The binder covered an exposed strand of a bacterial GIY-YIG domain-containing protein, together with the surface on either side of it. The strand offered backbone groups for hydrogen bonding. A cluster of aromatic side chains lay on one flank, and a helix and loop bearing hydrophobic and acidic residues lay on the other.

Target sequence: MKFYYVYILKSLNNNFIYTGFTENVSKRLQQHNSKEEFSTKPYAPFDLIHYEAYRNQKDAKRREKYFKTTKGKTTLRTMLKEFLAKDT

The starting design, an 89-residue minibinder, paired its third strand with this target strand. Its first helix faced the aromatic cluster, while its first strand and second helix faced the loop.

Starting sequence: MKRLYRMLIIDKDGNIVDVYVSLKPLTPKFVEKYAPWAARIIVRSKEGSKSELKKILEKLFEKVKKLAKKLGFKFDKENFKKVMKELEQ

This is the structural model for those sequences.
Amino acid sequence: MKFYYVYILKSLNNNFIYTGFTENVSKRLQQHNSKEEFSTKPYAPFDLIHYEAYRNQKDAKRREKYFKTTKGKTTLRTMLKEFLAKDT
Amino acid sequence: MKRLYRMLIIDKDGNIVDVYVSLKPLTPKFVEKYAPWAARIIVRSKEGSKSELKKILEKLFEKVKKLAKKLGFKFDKENFKKVMKELEQ
Repeated sequence: MKFYYVYILKSLNNNFIYTGFTENVSKRLQQHNSKEEFSTKPYAPFDLIHYEAYRNQKDAKRREKYFKTTKGKTTLRTMLKEFLAKDT
Repeated sequence: MKRLYRMLIIDKDGNIVDVYVSLKPLTPKFVEKYAPWAARIIVRSKEGSKSELKKILEKLFEKVKKLAKKLGFKFDKENFKKVMKELEQ
């Protein structure tokens, strides 16, 4: 059974947060931390502070898209403050 | 500084059916092995001092106990207590 991941990276040196989708979180984190990703290279290295594993790929992609909206970014900020906050 | 990890296990109906905590990373390999049947798994972490994380974990434990009773799920209370003890030094 395969999981699909939405992940949140926080820069160790900045207040930069990156949202992404992947089928392999460990490899993707390594790529970001090796400065192999153009969009995030200036902010490496990163910490994987939050991720969500979905059985359904469409659900993961929908979640990624949501987190990139203005409302989604606000929700994400709230979720990262609390361990039991229900995801919306 | 320590890092507290928490995961929520969610079934196909959208119900939380387990909550687990750790001071060691909850990696994709671990979560996939722990709950391969889950529809959704949510992992979060927070960095802090032992004192700060202990306070957070105590609040989380009480909230999860209430939620587990309300929703009718079971969780590993002994693991929660073990992690809290590790934060006491």

Every structure described here, and every gain, loss or lack of change, was computed rather than measured. Each variant carried one or two swaps in the binder and was compared with the parent, meaning the best design up to that point.

## Variant 1: Glu32→Asn

Glu32→Asn, in the first helix, was predicted to be harmful. The glutamate had rested against target Phe3 and hydrogen-bonded to target Tyr5. Asparagine kept the first contact but lost the second, probably because it is one carbon shorter. Elsewhere, binder Arg6 and Thr27 each lost a hydrogen bond to the target.

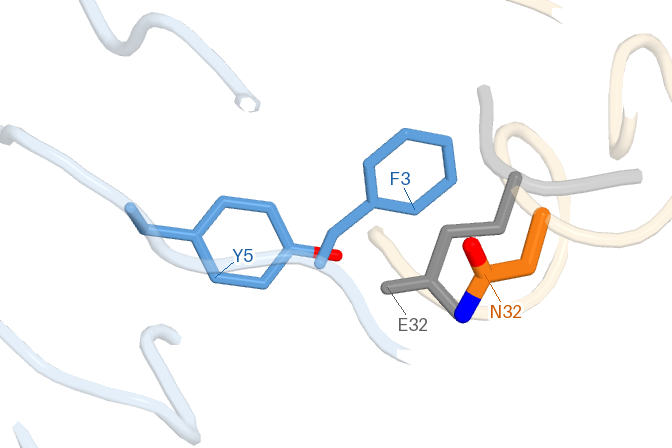
Glu32→Asn, with the old side chain in gray, the new one in orange, and target Phe3 and Tyr5 in blue. Here and below, any dashes link polar atoms that lie close in one sampled model; only those that persist from model to model count as bonds in the text.

## Variant 2: Leu60→Phe + Val64→Ala

Predicted affinity was lower with Leu60→Phe + Val64→Ala. Both original residues had reached from the second helix to target Leu84, and Leu60 had also touched target Phe83. Neither replacement made a lasting contact. A rigid ring and a small methyl group may have fitted this hydrophobic patch poorly, although their effects were not separated.

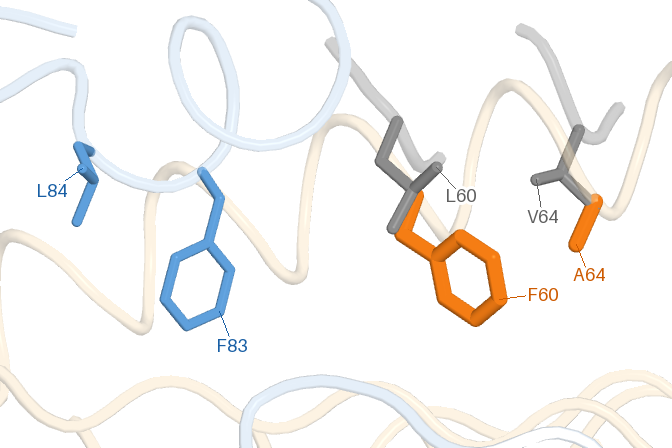
Leu60→Phe + Val64→Ala beside target Phe83 and Leu84.

## Variant 3: Val43→Trp

The calculation favored Val43→Trp, and this variant became the parent. In the third strand, valine had met target Tyr51 through both backbone hydrogen bonding and packing. Tryptophan preserved these contacts and spread across target Leu48, Ile49 and His50 as well. The broader coverage apparently outweighed the loss of contacts between binder residues 26 to 28 and target Tyr51.

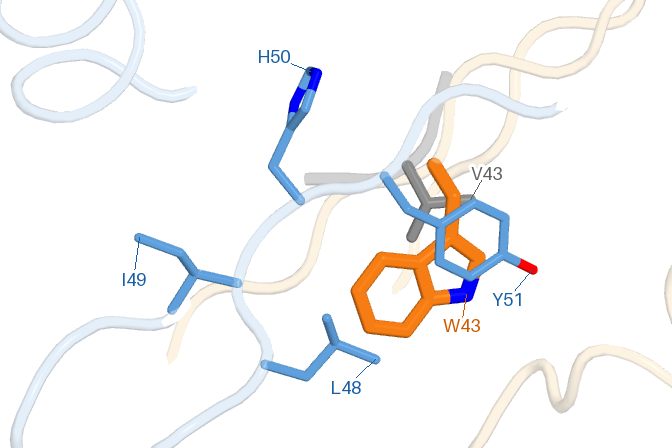
Val43→Trp with target Leu48, Ile49, His50 and Tyr51.

## Variant 4: Arg6→Lys

Arg6→Lys, in the first strand, was expected to give a weaker binder. Like arginine, lysine lay against target Phe83 and formed a salt bridge with target Asp87, and it even added hydrogen bonds to the target backbone. These local contacts did not explain the result, though farther away binder Pro28 lost target Val25, and binder Glu32 lost target Phe3 and Arg55.

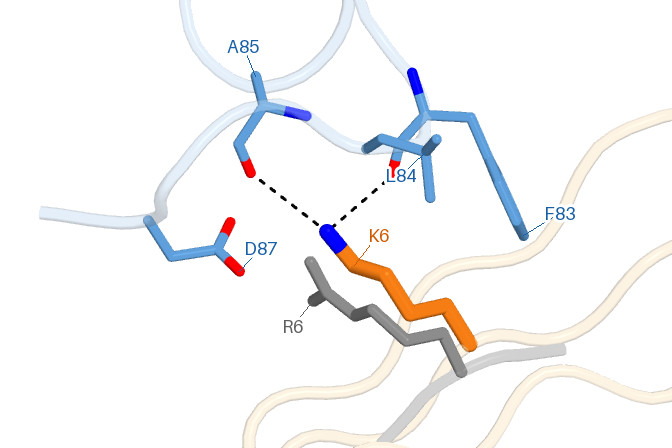
Arg6→Lys near target Phe83, Leu84, Ala85 and Asp87.

## Variant 5: Leu60→Lys + Lys63→Ser

Leu60→Lys + Lys63→Ser was predicted to be harmless, but offered no gain and was not kept. In the parent, Leu60 had leaned on target Leu84 and Lys63 had only grazed it. Neither new residue held a contact, which suggested that these two second-helix positions contributed little to the interface in this background.

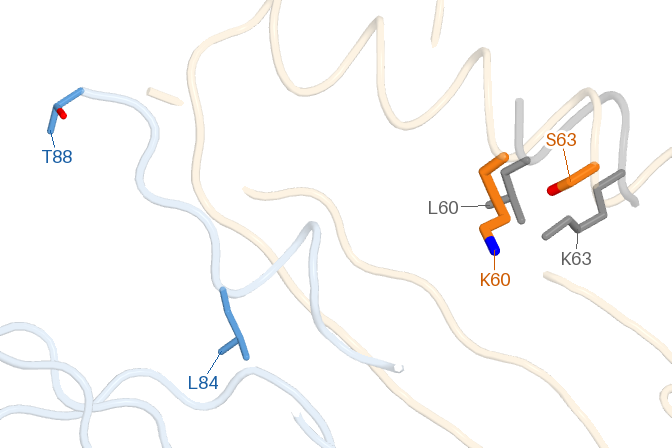
Leu60→Lys + Lys63→Ser with target Leu84 and Thr88.

## Variant 6: Trp43→Val + Arg44→His

Predicted affinity was about the same after Trp43→Val + Arg44→His, so the parent stayed. Valine gave up tryptophan's broad packing, while binder residues 26 to 28 regained target Tyr51. Histidine lost arginine's salt bridge to target Asp87 but still hydrogen-bonded to target His50 and the Met79 backbone. Since valine had ranked below tryptophan when paired with Arg44, histidine seemed to make up the difference.

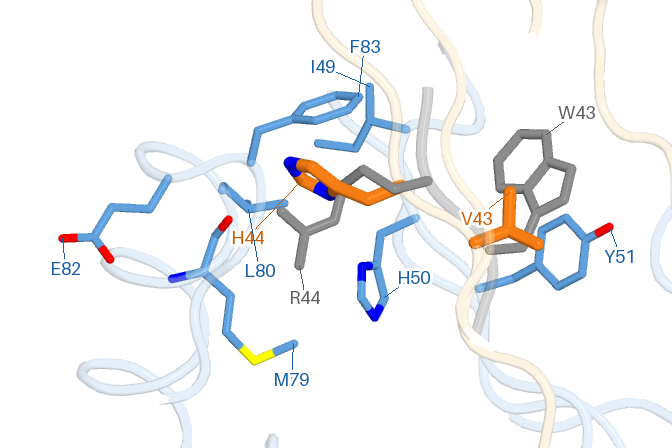
Trp43→Val + Arg44→His among target residues including His50, Tyr51, Met79 and Phe83.

## Variant 7: Trp37→Ser + Trp43→Ser

Trp37→Ser + Trp43→Ser was strongly disfavored by the calculation. Ser43 maintained the strand pairing but could not reproduce the packing over target Leu48, Ile49 and His50. Position 37, in a loop, only brushed the target before and after. Serine is small and polar, so the swaps may also have removed support within the binder, and the penalty could not be assigned to either alone.

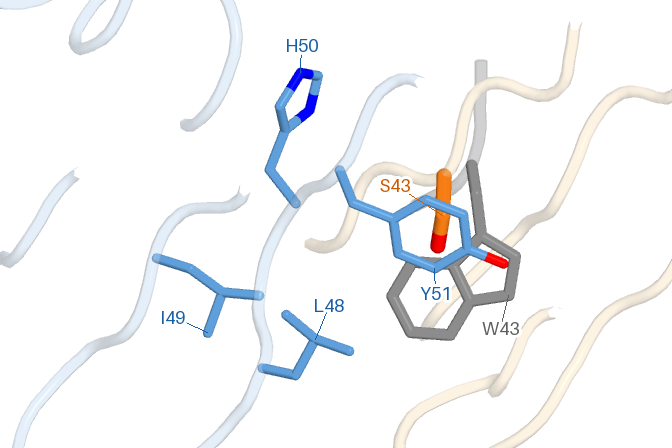
Trp43→Ser alongside target Leu48, Ile49, His50 and Tyr51.

## Variant 8: Arg3→Lys + Arg44→His

The pair Arg3→Lys + Arg44→His was predicted to be neutral and was not carried forward. Lysine preserved the first strand's salt bridge to target Asp47. Histidine, this time next to binder Trp43, lost arginine's links to target His50 and Asp87, but hydrogen-bonded to the backbone of target Ile49 and nestled against Leu80 and Phe83. The gains and losses may have roughly cancelled.

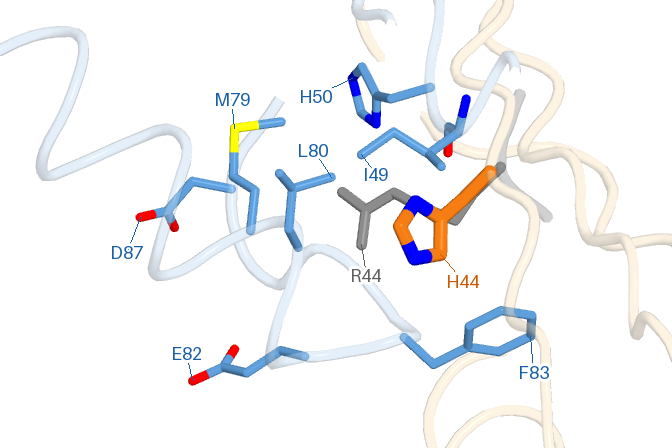
Arg44→His with nearby target residues, including Ile49, His50, Leu80, Phe83 and Asp87.

## Variant 9: Leu4→Pro + Arg6→Lys

With Leu4→Pro + Arg6→Lys, the design was expected to be a far weaker binder. Both original side chains had touched target Phe83, but the variant could not be placed reliably on the target, leaving its contacts unknown. Proline lacks a backbone amide hydrogen and often distorts strands, so it plausibly compounded a lysine swap that had already been disfavored alone.

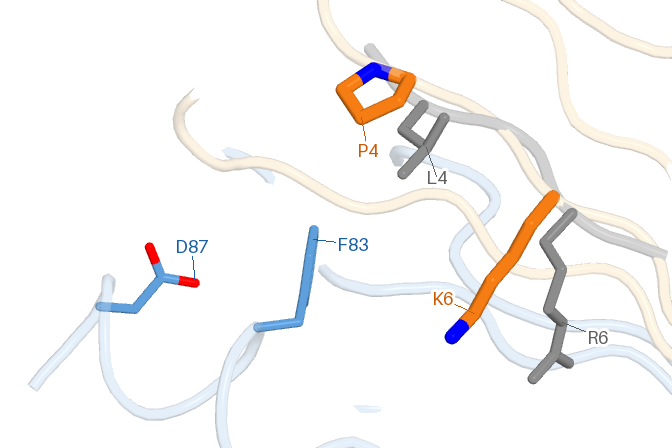
Leu4→Pro + Arg6→Lys with target Phe83 and Asp87.

## Variant 10: Trp43→Val + Arg44→Thr

Trp43→Val + Arg44→Thr was predicted to be helpful and gave the new parent. Threonine kept a hydrogen bond to target His50 and contact with target Phe83, while dropping arginine's links to Met79 and Asp87. With valine restored, binder residues 26 to 28 again engaged target Tyr51.

This variant differed from the starting design only by Arg44→Thr, so its advantage over the start belonged to that swap. Threonine branches close to the backbone and suits strands, and it may have supplied the useful contacts with less flexibility than arginine.

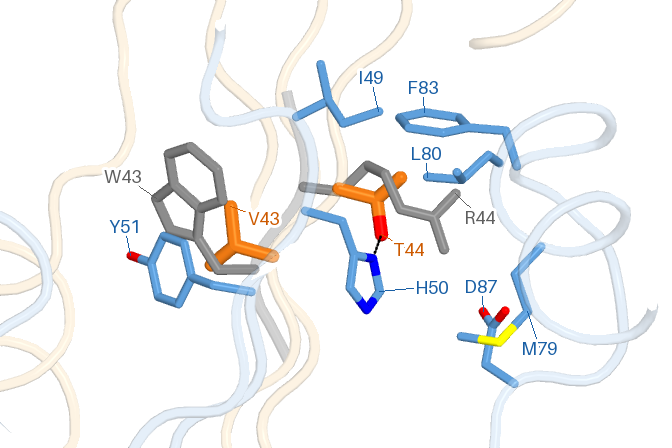
Trp43→Val + Arg44→Thr amid target residues including His50, Tyr51, Met79, Phe83 and Asp87.

## Variant 11: Leu8→Phe + Lys63→Thr

Predicted affinity was much lower for Leu8→Phe + Lys63→Thr. Leu8 had touched target Asp87, and in this parent Lys63 had both packed against target Leu84 and hydrogen-bonded to its backbone. These contacts vanished, and binder Leu4 and Arg6 lost target Phe83. Because an earlier variant had tolerated losing Lys63, crowding of the first strand by phenylalanine was a plausible cause, though it was not tested alone.

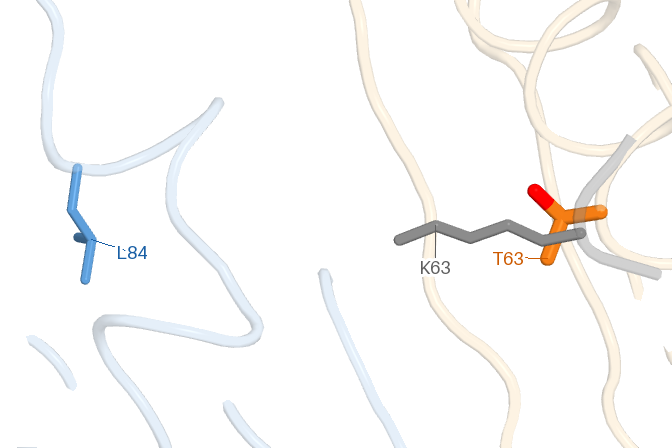
Lys63→Thr next to target Leu84.

## Variant 12: Val31→Lys + Arg40→Pro

Val31→Lys + Arg40→Pro was predicted to be very harmful. Val31 had packed against target Tyr51, while Arg40 had engaged target Glu52 and Tyr54. No dependable model of the new complex emerged. Either swap could have been responsible, since one put a charge at a hydrophobic contact and the other put proline in the pairing strand.

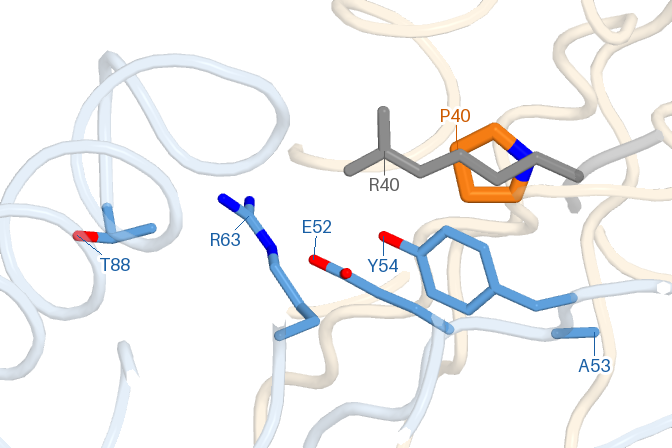
Arg40→Pro with target Glu52, Ala53, Tyr54, Arg63 and Thr88.

## Variant 13: Arg40→Lys

Arg40→Lys left predicted affinity essentially unchanged, and the parent was retained. Lysine still lay against target Tyr54, but lacked arginine's hydrogen bond to it and the salt bridge to target Glu52. It also avoided a close approach to the positive charge of target Arg63. Relief of that repulsion may have offset the lost attractions.

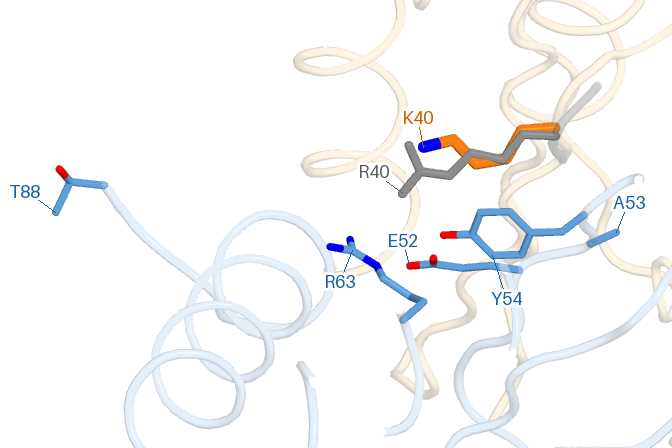
Arg40→Lys near target Glu52, Ala53, Tyr54, Arg63 and Thr88.

## Variant 14: Thr44→Ser + Ile56→Val

The calculation disfavored Thr44→Ser + Ile56→Val. Both positions still touched target Phe83, and serine preserved the hydrogen bond to target His50, so the pattern of contacts gave no explanation. Each swap removed one carbon, which may have loosened the fit around the target's ring. Serine also has less preference for strands than threonine.

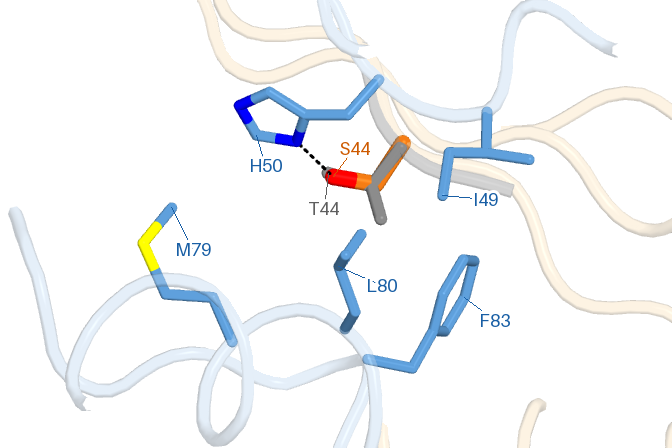
Thr44→Ser with target Ile49, His50, Met79, Leu80 and Phe83.

## Variant 15: Arg3→Lys + Leu8→Ile

Arg3→Lys + Leu8→Ile was expected to give a stronger binder, and both swaps passed into the parent. Lysine maintained the salt bridge to target Asp47, while position 8 shifted its contact from target Asp87 to Thr88. Binder Ser45 also gained a hydrogen bond to the backbone of target Ile49. Isoleucine's preference for strands may have helped, but neither swap was tested alone.

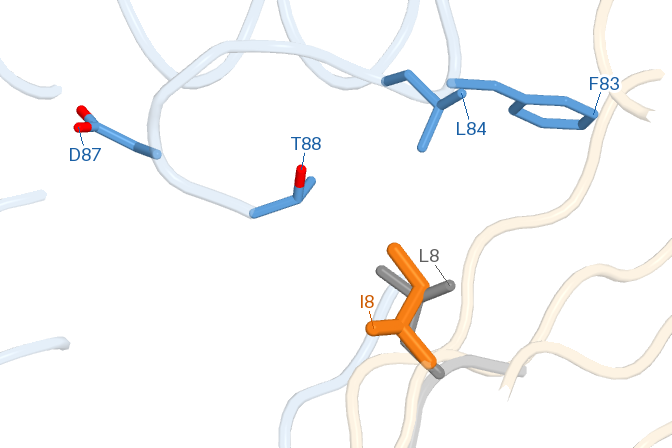
Leu8→Ile beside target Phe83, Leu84, Asp87 and Thr88.

## Variant 16: Arg6→Glu + Val43→Glu

Arg6→Glu + Val43→Glu sharply lowered predicted affinity. Glu6 still touched target Phe83 but could not donate arginine's hydrogen bond to its backbone. Glu43 retained valine's contacts, yet binder Thr27 and Pro28 lost target Tyr51. Both swaps placed negative charge against aromatic rings, where the cost of shedding water probably went unrepaid.

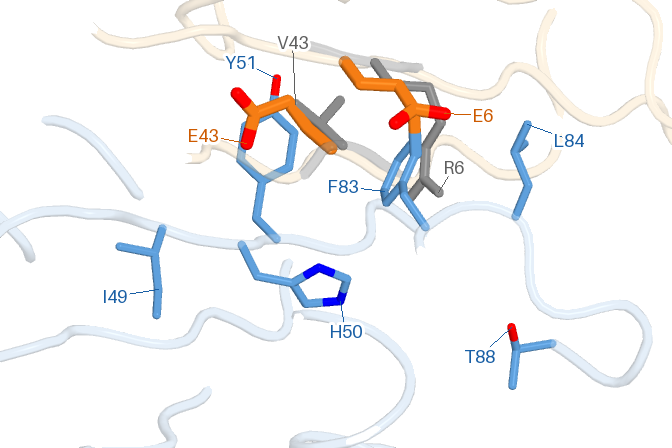
Arg6→Glu + Val43→Glu with target residues including His50, Tyr51, Phe83 and Leu84.

## Variant 17: Pro28→Val + Ile42→Arg

Together, Pro28→Val + Ile42→Arg were predicted to be harmful. Valine met the same target residues as proline, namely Tyr5, Val25 and Tyr51. Arginine stayed against target Glu52 and added a salt bridge to target Asp87, but came close to target Arg63, while binder Arg40 lost its own salt bridge. Crowded positive charges may have cost more than the new pairing returned, although valine could also have contributed.

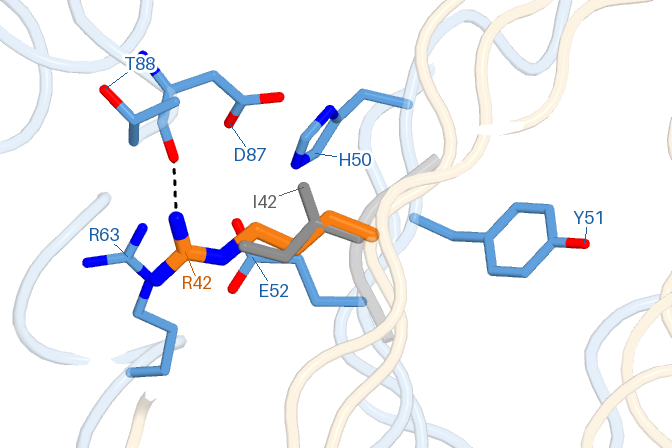
Ile42→Arg among target residues including Glu52, Arg63 and Asp87.

## Variant 18: Leu4→Phe + Pro36→Gln

A weaker binder was expected from Leu4→Phe + Pro36→Gln. Glutamine kept the loop's backbone hydrogen bond to target Arg55. Phenylalanine, however, lost leucine's contact with target Phe83, and binder Ile56 lost that contact too. The larger ring may have disturbed the packing there, or removing proline may have loosened the loop.

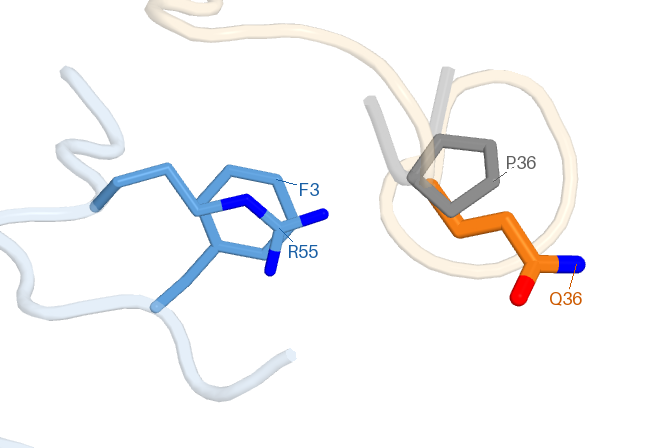
Pro36→Gln with target Phe3 and Arg55.

## Variant 19: Ala38→Asp + Ile42→Leu

The calculation heavily disfavored Ala38→Asp + Ile42→Leu. Alanine had only skimmed target Phe3 and Arg55, aspartate made no persistent contact, and leucine met target Glu52 as isoleucine had. These small differences did not account for so large an effect. Binder Arg6, Thr27 and Val31 all lost contacts, hinting that the altered loop or strand changed how the binder sat.

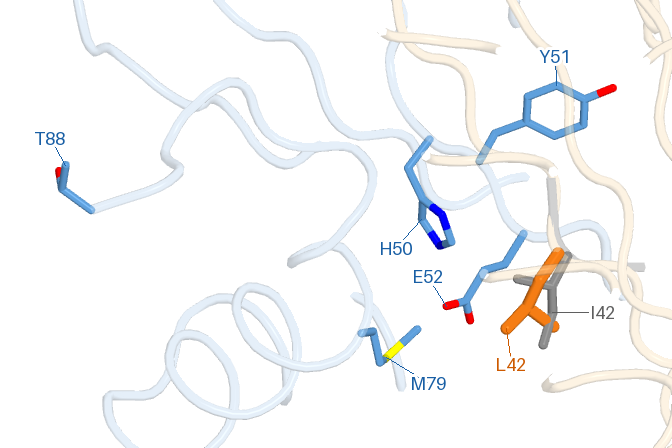
Ile42→Leu near target His50, Tyr51, Glu52, Met79 and Thr88.

## The resulting design

Variant 15 was the best design overall, and the calculation strongly favored it over the start. It carried Arg3→Lys + Leu8→Ile + Arg44→Thr, and its interface was modelled with confidence.

Final sequence: MKKLYRMIIIDKDGNIVDVYVSLKPLTPKFVEKYAPWAARIIVTSKEGSKSELKKILEKLFEKVKKLAKKLGFKFDKENFKKVMKELEQ

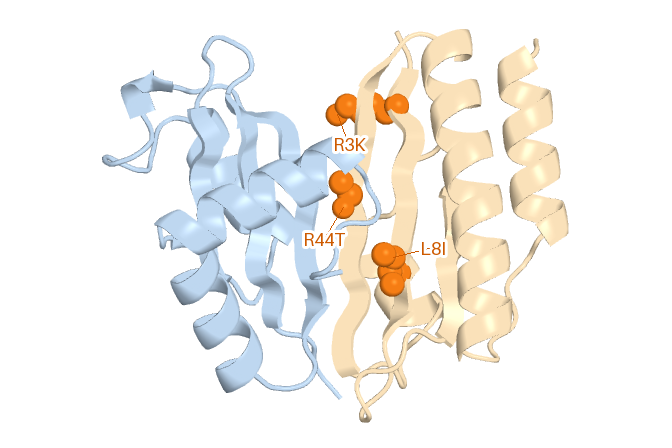
The whole final complex, with the target in pale blue, the binder in pale orange, and side chains that differ from the start as orange spheres.

For this target, the predictions favored a binder whose residues 39 to 45 paired with the target backbone from Ile49 to Arg55. Threonine was preferred at binder position 44, where it met target His50 and Phe83. Position 43 suited a hydrophobic side chain against target Tyr51: tryptophan beat valine beside binder Arg44 but was never tried beside Thr44. Position 40 accepted arginine or lysine, and either of these at position 3 paired with target Asp47.

On the flanks, the favored design covered target Tyr51 with binder Pro28 and Val31, and reached target Tyr5 with Glu32. It surrounded target Phe83 with binder Leu4, Arg6 and Ile56, with arginine preferred to lysine at position 6, and set Ile8 against target Thr88. Though drawn mostly from paired swaps, the predictions argued against proline in the binder's strands, aromatic bulk at positions 4 and 8, acidic side chains facing target Tyr51 and Phe83, and extra positive charge near target Arg63.